The starting design is a nanobody that meets its target, a response regulator receiver protein from Noviherbaspirillum denitrificans, with all three CDR loops.

Target sequence: MARILIVEDNPANMKLAALVLSSAGHAVIQASTAREGIALALSERPELVLMDMQLPDMDGMEATRILKAAPETSGIPVIAVTASAMKGDKERVLEVCDHYIEKPISYKSLIAEIANITR

Starting nanobody: QVQLVETGGGLVQAGGSLRLSCAASGRTFGIGKMAWFRQAPGTEREFVALIFRSGEAYYADSVKGRFVISRDNDKNMAYLQMNSLKSEDTAIYYCGAVRLGGTVSLEYGSGFDYWGQGTQVTVSS

A model of the two together, with the target as the first chain:
């Protein structure tokens, strides 16, 4: 069991991700914007962040860099969730994230990777 | 603390192949990304390949299609299969690792928490 923050603005995507991860035994914290996600990462200190790269208020990579710059959250692993067309941003994902997943998400693979990261 | 040890280097003729291994020992729980860098005399340390804990890999353009990075998380090993070797691949090859959550730079390997001492690869023409 891990405390996982999901940062996702699409309600259907959030509902599915939250259901799948909670059914796998994880505690899920939900944020619908990057700013909310940053605030919850600081206050809730999750063990892992699932960060959608496409968010309404800022680029998910920028949100990730903010988390990595703050001492309280810099050690939290981040899995980037991205559309398949990430050509220009791949190097940045490689440098700051612990994994990335292209949409549509294979939740079986995601559950396995979360288990590897958190224990 | 983690110790990294590279093996598998040696002398090989151009067009040949080598397989490098990187063994992690010590407190290896939570090792995240692993990477290979190389350094030839008189040059800066150069990125070769990086692998996420998930197995997703990324390569420098100079080695794409010829080198394959892989890892075994249960054994705390990383590997570099080097095929179609060229004289310009001659270098000391270093294995690097960073803890989960860590940030790195691919340019010269800033941010990697652990480095091995390197293994020499020499490609003769």
């Amino acid at each position: 069991m891990a405390r996982i923050l999901i940062v996702e603005d699409n309600p259907a995507n959030m509902k599915l991700a939250a259901l799948v991860l909670s059914s796998a035994g994880h505690a899920v914290i939900q944020a619908s914007t990057a700013r909310e996600g940053i605030a919850l990462a600081l206050s809730e200190r999750p063990e892992l962040v699932l960060m959608d790269m496409q968010l309404p208020d800022m680029d998910g990579m920028e949100a990730t860099r903010i988390l990595k710059a703050a001492p309280e959250t810099s050690g939290i692993p981040v899995i980037a969730v991205t559309a398949s067309a990430m050509k220009g941003d791949k190097e940045r994902v490689l440098e700051v994230c612990d994994h990335y997943i292209e949409k549509p998400i294979s939740y079986k693979s995601l559950i396995a990777e979360i288990a590897n990261i958190t224990r | 603390q983690v110790q990294l040890v590279e093996t598998g280097g040696g002398l090989v003729q151009a067009g040949g192949s080598l397989r490098l291994s990187c063994a992690a020992s010590g407190r290896t729980f939570g090792i995240g990304k692993m990477a290979w860098f190389r350094q030839a005399p008189g040059t800066e340390r150069e990125f070769v390949a990086l692998i996420f804990r998930s197995g997703e890999a990324y390569y420098a353009d100079s080695v794409k299609g010829r080198f394959v990075i892989s890892r075994d998380n249960d054994k705390n090993m990383a590997y570099l299969q080097m095929n179609s070797l060229k004289s310009e691949d001659t270098a000391i090859y270093y294995c690097g690792a960073v803890r989960l959550g860590g940030t790195v730079s691919l340019e010269y390997g800033s941010g990697f928490d652990y480095w091995g001492q390197g293994t020499q690869v020499t490609v003769s023409s």

Numbering runs sequentially along each chain, with no antibody scheme. CDR1 and CDR3 hydrogen-bond to the target's Leu94 to Asp98 stretch, where a helix runs into a loop, while CDR2 lies over the strand at His99 and reaches the helix carrying Asn116. Every structure and outcome here is computed, and none is measured by experiment. Each variant is compared with the baseline, the best design so far, and all swaps are in the nanobody.

Problem. Gly102 in CDR3 grazes the target's Glu95, Val96 and Asp98. What follows from swapping glycine 102 to lysine?

Solution. Predicted binding is reduced, and the variant has no reliable placement on the target. Despite the acidic residues nearby, the loop may need glycine's small size or backbone freedom.

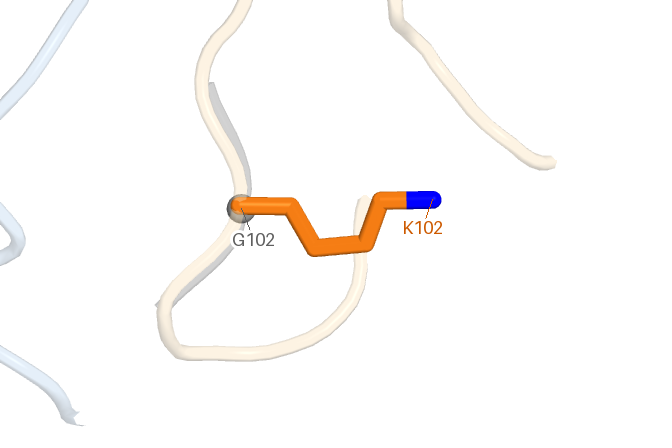
Glycine 102 to lysine, with the old residue gray and the new orange; target residues are blue in close-ups, but none is near enough to draw here. These views use one predicted model apiece and draw its polar contacts as dashes; a bond that most other predictions lack is treated as absent in the text.

Problem. Lys33 in CDR1 hydrogen-bonds to the target backbone at Leu94, Glu95 and Cys97. How does lysine 33 to arginine fare?

Solution. The predicted gain is large, and this becomes the baseline. Arg33 keeps those bonds and adds a salt bridge to the target's Asp98, while the nanobody's Leu50 settles against Leu94. Arginine's broad guanidinium group can probably serve the carbonyls at the helix end and the carboxylate at once.

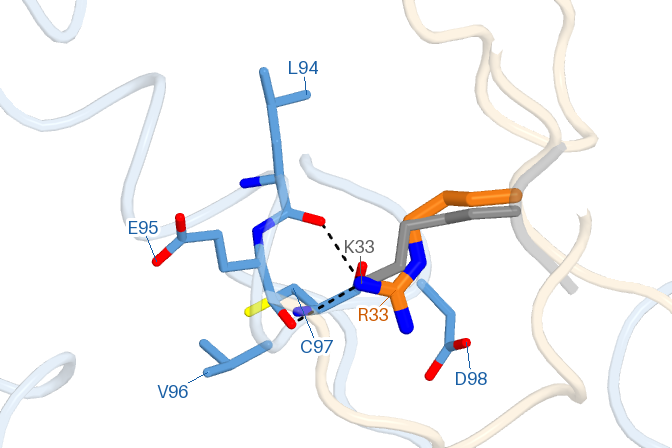
Lysine 33 to arginine, with target residues Leu94 through Asp98.

Problem. Phe29 in CDR1 rests against the target's Arg119. What does phenylalanine 29 to serine do?

Solution. Predicted binding is essentially unchanged, so Phe29 stays. Serine finds no lasting partner and Leu50's contact with the target slips, suggesting that neither contact contributes much.

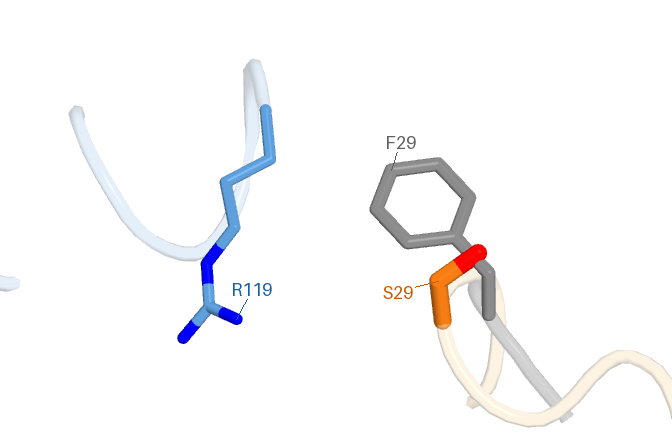
Phenylalanine 29 to serine, with the target's Arg119.

Problem. Ser105 in CDR3 only brushes the target's Glu95. Does serine 105 to asparagine make a difference?

Solution. The variant performs about the same in silico and is not kept. Asparagine also just brushes Glu95, apparently finding no new bond, and Leu50's contact again fades.

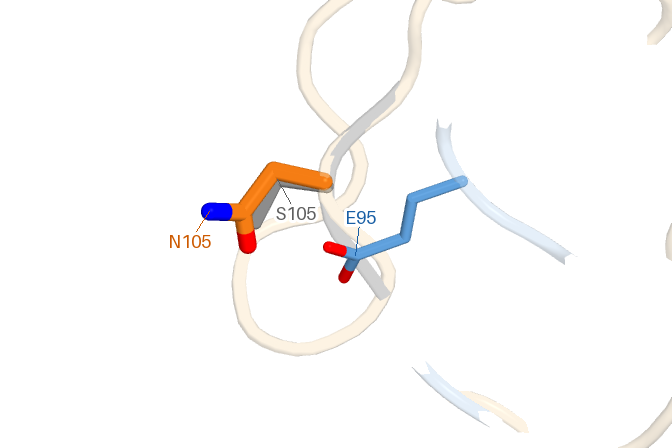
Serine 105 to asparagine, with the target's Glu95.

Problem. In the baseline, Gly102 skims the target's Glu95 and Val96. What happens with glycine 102 to isoleucine?

Solution. The predicted loss is large, with no dependable pose. A branched side chain may restrict the loop beside Gly101, whose backbone bonds to the target's Lys68 and Asp98.

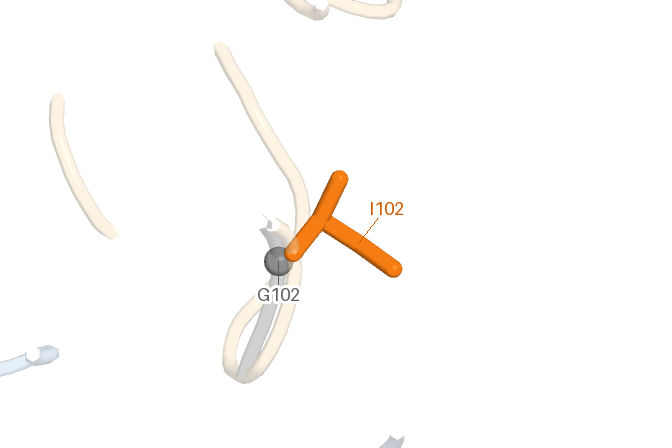
Glycine 102 to isoleucine, with no target residue near enough to draw.

Problem. At the same lightly touching position, how does glycine 102 to leucine compare with the baseline?

Solution. It is a far poorer predicted binder, again without a trustworthy pose. Moving the branch away from the backbone offers no rescue, so the difficulty probably lies in giving up glycine.

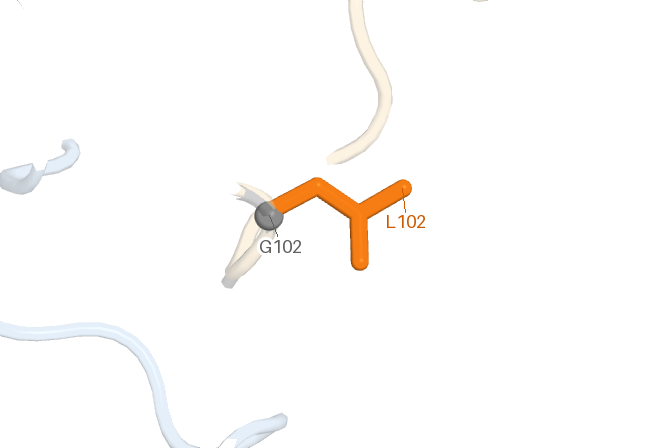
Glycine 102 to leucine, with no target residue within drawing range.

Problem. Arg33 holds the target's backbone and Asp98, while Ser54 in CDR2 hydrogen-bonds to its His99. What comes of arginine 33 to asparagine together with serine 54 to glycine?

Solution. The modelled interaction gets much weaker, and the placement becomes uncertain. Short, neutral asparagine is unlikely to replace arginine's bonds, and glycine lacks serine's hydroxyl, but the two effects cannot be separated.

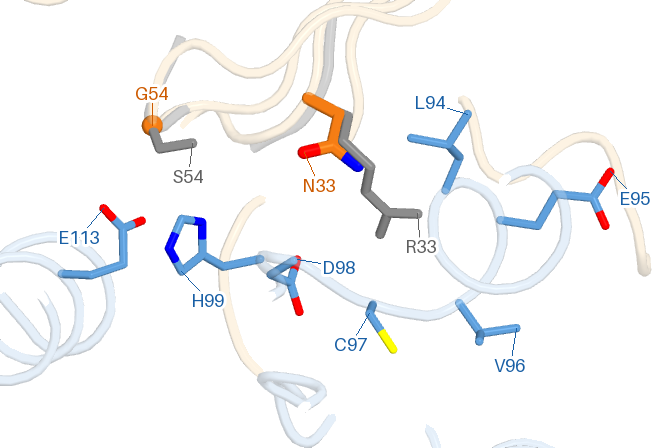
Arginine 33 to asparagine and serine 54 to glycine, laid onto the baseline's pose, with the target's Leu94 through His99 and Glu113.

Problem. Tyr58 in CDR2 lies against the target's Glu91 and Leu94 and hydrogen-bonds to Glu91. How does tyrosine 58 to leucine perform?

Solution. It underperforms in silico by a wide margin. Leucine touches both residues but loses the hydrogen bond. This partly charged helix face seems to suit a broad ring with a polar tip.

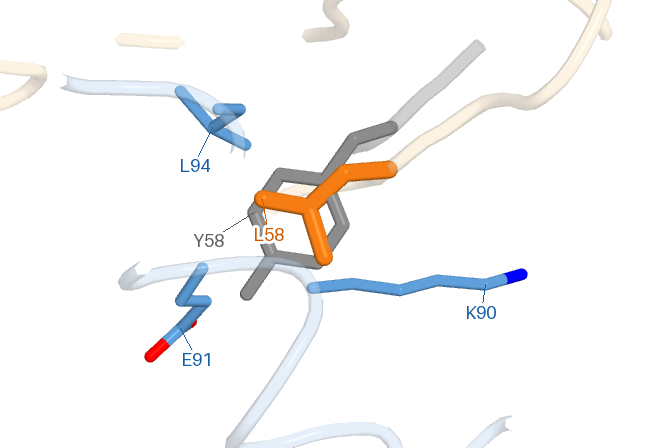
Tyrosine 58 to leucine, with the target's Lys90, Glu91 and Leu94.

Problem. Ser54 bonds to the target's His99, and Gly102 sits at the edge of Glu95 and Val96. What results from serine 54 to alanine plus glycine 102 to lysine?

Solution. The pair brings a predicted loss. Ala54 trades the hydrogen bond for contact with His99 and Glu113, Lys102 only grazes Glu95 and Val96, and Leu50 loses its contact. The lysine swap was unfavorable alone on the starting design, so alanine's share is unclear.

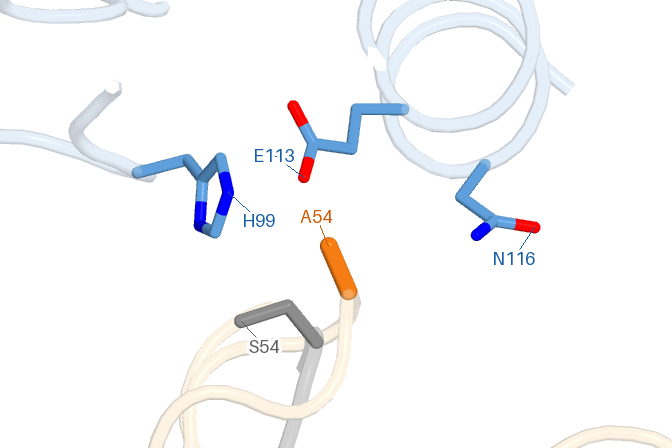
Serine 54 to alanine, with the target's His99, Glu113 and Asn116.

Problem. Arg53 in CDR2 hydrogen-bonds to both backbone and side chain of the target's Asn116. What is the effect of arginine 53 to leucine?

Solution. Predicted binding is improved, and Leu53 joins the baseline. It leans against Asn116 without those bonds, and Leu50's contact loosens. The contacts do not explain the gain, though exposed hydrogen bonds may repay little of the cost of immobilizing an arginine.

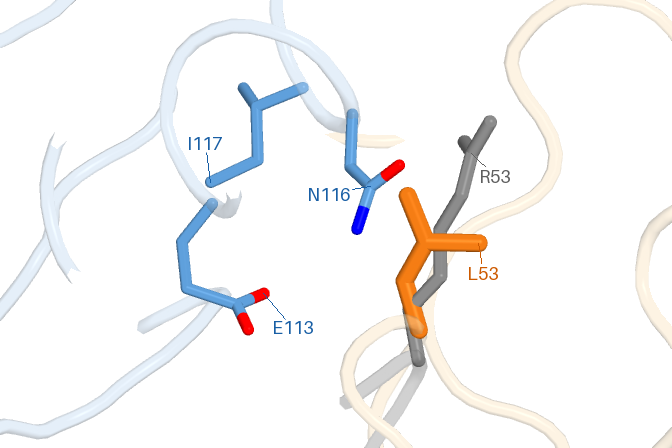
Arginine 53 to leucine, with the target's Glu113, Asn116 and Ile117.

Problem. Leu50 in CDR2 now makes only glancing contact with the target's Leu94. What does leucine 50 to methionine bring?

Solution. The modelled interaction gets weaker. Methionine reaches Leu94 more fully, but the nanobody's Phe52 loses contact with the target's His99. The longer side chain may disturb its neighbor's fit.

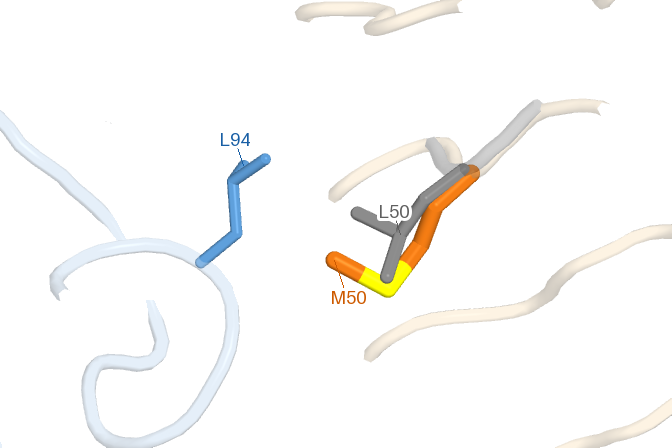
Leucine 50 to methionine, with the target's Leu94.

Problem. Arg33 grips the target's backbone and Asp98, and Gly102 lightly meets Glu95 and Val96. How does arginine 33 to lysine fare alongside glycine 102 to aspartate?

Solution. Predicted binding is greatly reduced, and no convincing pose emerges. The variant undoes an earlier gain and puts a negative charge near an acidic patch, so both swaps may contribute.

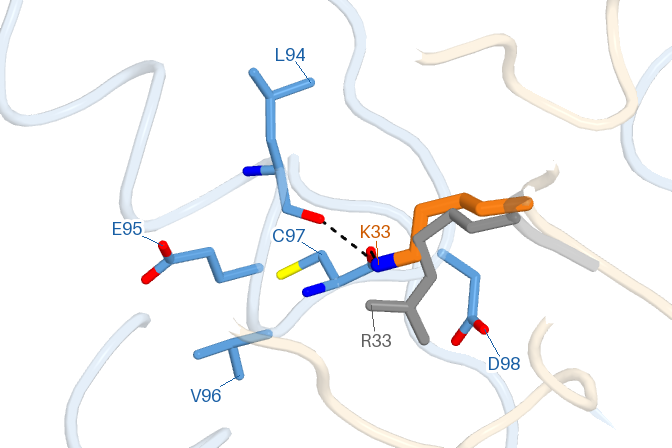
Arginine 33 to lysine, with target residues Leu94 through Asp98.

Problem. Glu56 in CDR2 lies against the target's Tyr100, and Leu100 in CDR3 against its Asp98 and Ile117. What follows from glutamate 56 to aspartate with leucine 100 to isoleucine?

Solution. The variant outperforms the baseline in silico, and both swaps carry forward. Asp56 merely brushes His99, Ile100 meets Pro77 and Ile117, and Phe29 leaves the target's Arg119. Wholly nonpolar partners may suit position 100 better, but neither swap can be credited alone.

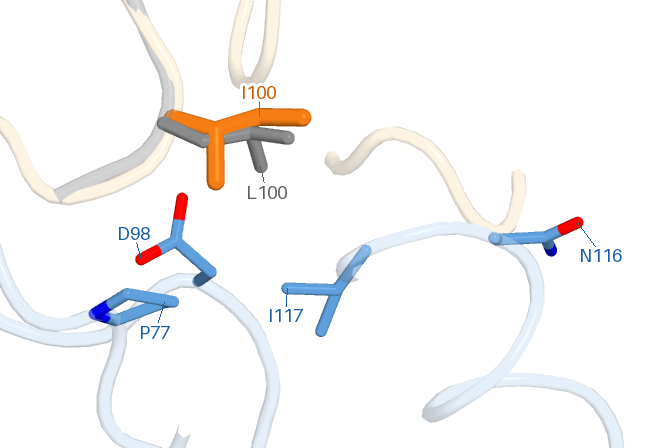
Leucine 100 to isoleucine, with the target's Pro77, Asp98, Asn116 and Ile117.

Problem. Phe52 in CDR2 spreads across the target's Leu94, Asp98, His99 and Tyr100. What happens with phenylalanine 52 to leucine?

Solution. The result is a better predicted binder and the new baseline. Leu52 keeps only the Leu94 contact, so the contacts alone do not account for the gain. A smaller side chain may let the surrounding loops sit more comfortably.

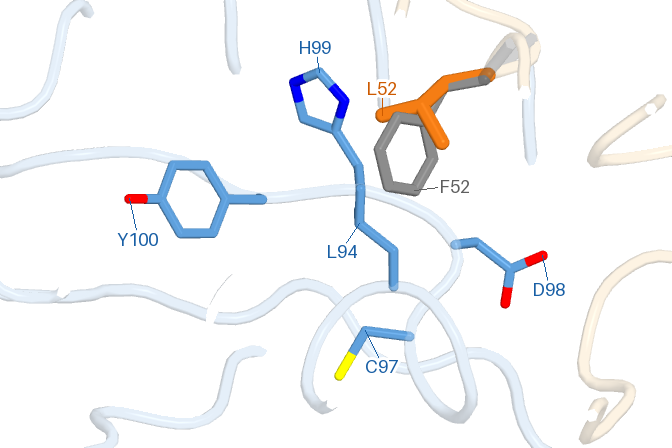
Phenylalanine 52 to leucine, with the target's Leu94 and Cys97 through Tyr100.

Problem. Ser54 now just skims the target's His99 and Glu113. How does serine 54 to leucine turn out?

Solution. A large predicted loss leaves the baseline in place. Leu54 presses against Glu113 and Asn116, and Leu52 picks up contact with His99. Nonpolar bulk probably crowds these polar residues or shields them from water.

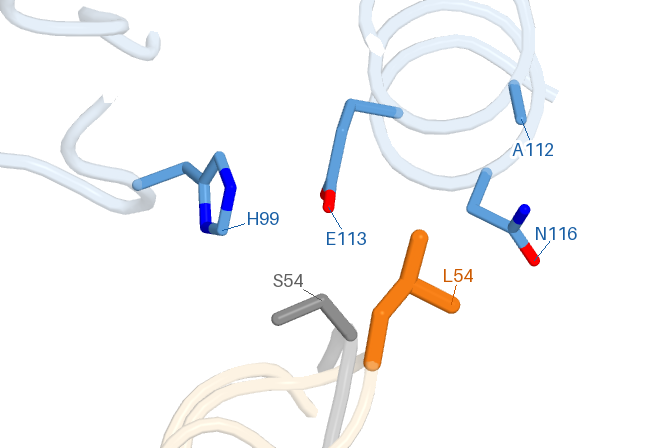
Serine 54 to leucine, with the target's His99, Ala112, Glu113 and Asn116.

The best design overall carries Arg33, Leu52, Leu53, Asp56 and Ile100. It far outperforms the start in silico, and its interface is modelled with confidence.

Final nanobody: QVQLVETGGGLVQAGGSLRLSCAASGRTFGIGRMAWFRQAPGTEREFVALILLSGDAYYADSVKGRFVISRDNDKNMAYLQMNSLKSEDTAIYYCGAVRIGGTVSLEYGSGFDYWGQGTQVTVSS

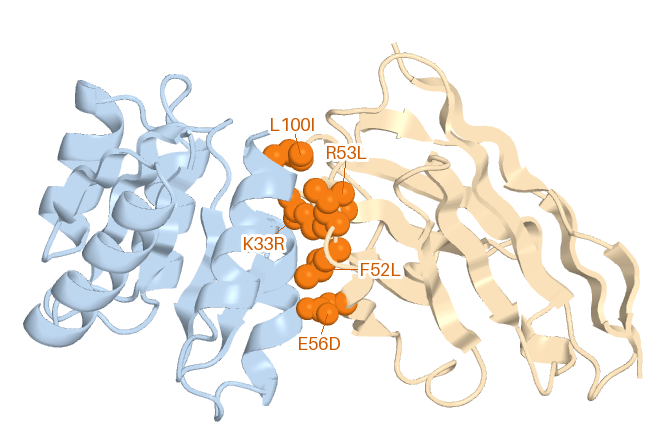
The final complex, with the target pale blue, the nanobody pale orange and side chains that differ from the start as orange spheres.

The predictions favor a binder anchored on the target's Leu94 to Asp98 stretch. Arginine at nanobody position 33 bonds to the backbone there and pairs with Asp98, while tyrosine at 58 covers Glu91 and Leu94. CDR3 contributes through its backbone, with Gly101 bonding to Lys68 and Asp98, and Val104 and Leu106 to Glu95.

Around this polar core, the predictions prefer moderate aliphatic side chains: leucines at 50 and 52 against the target's Leu94, leucine at 53 against Asn116 and, less certainly, isoleucine at 100 against Pro77 and Ile117. Positions 29 and 105 tolerate the swaps tried. The predictions argue against replacing Gly102, giving up Arg33 or Tyr58, lengthening position 50, or putting nonpolar bulk in place of Ser54.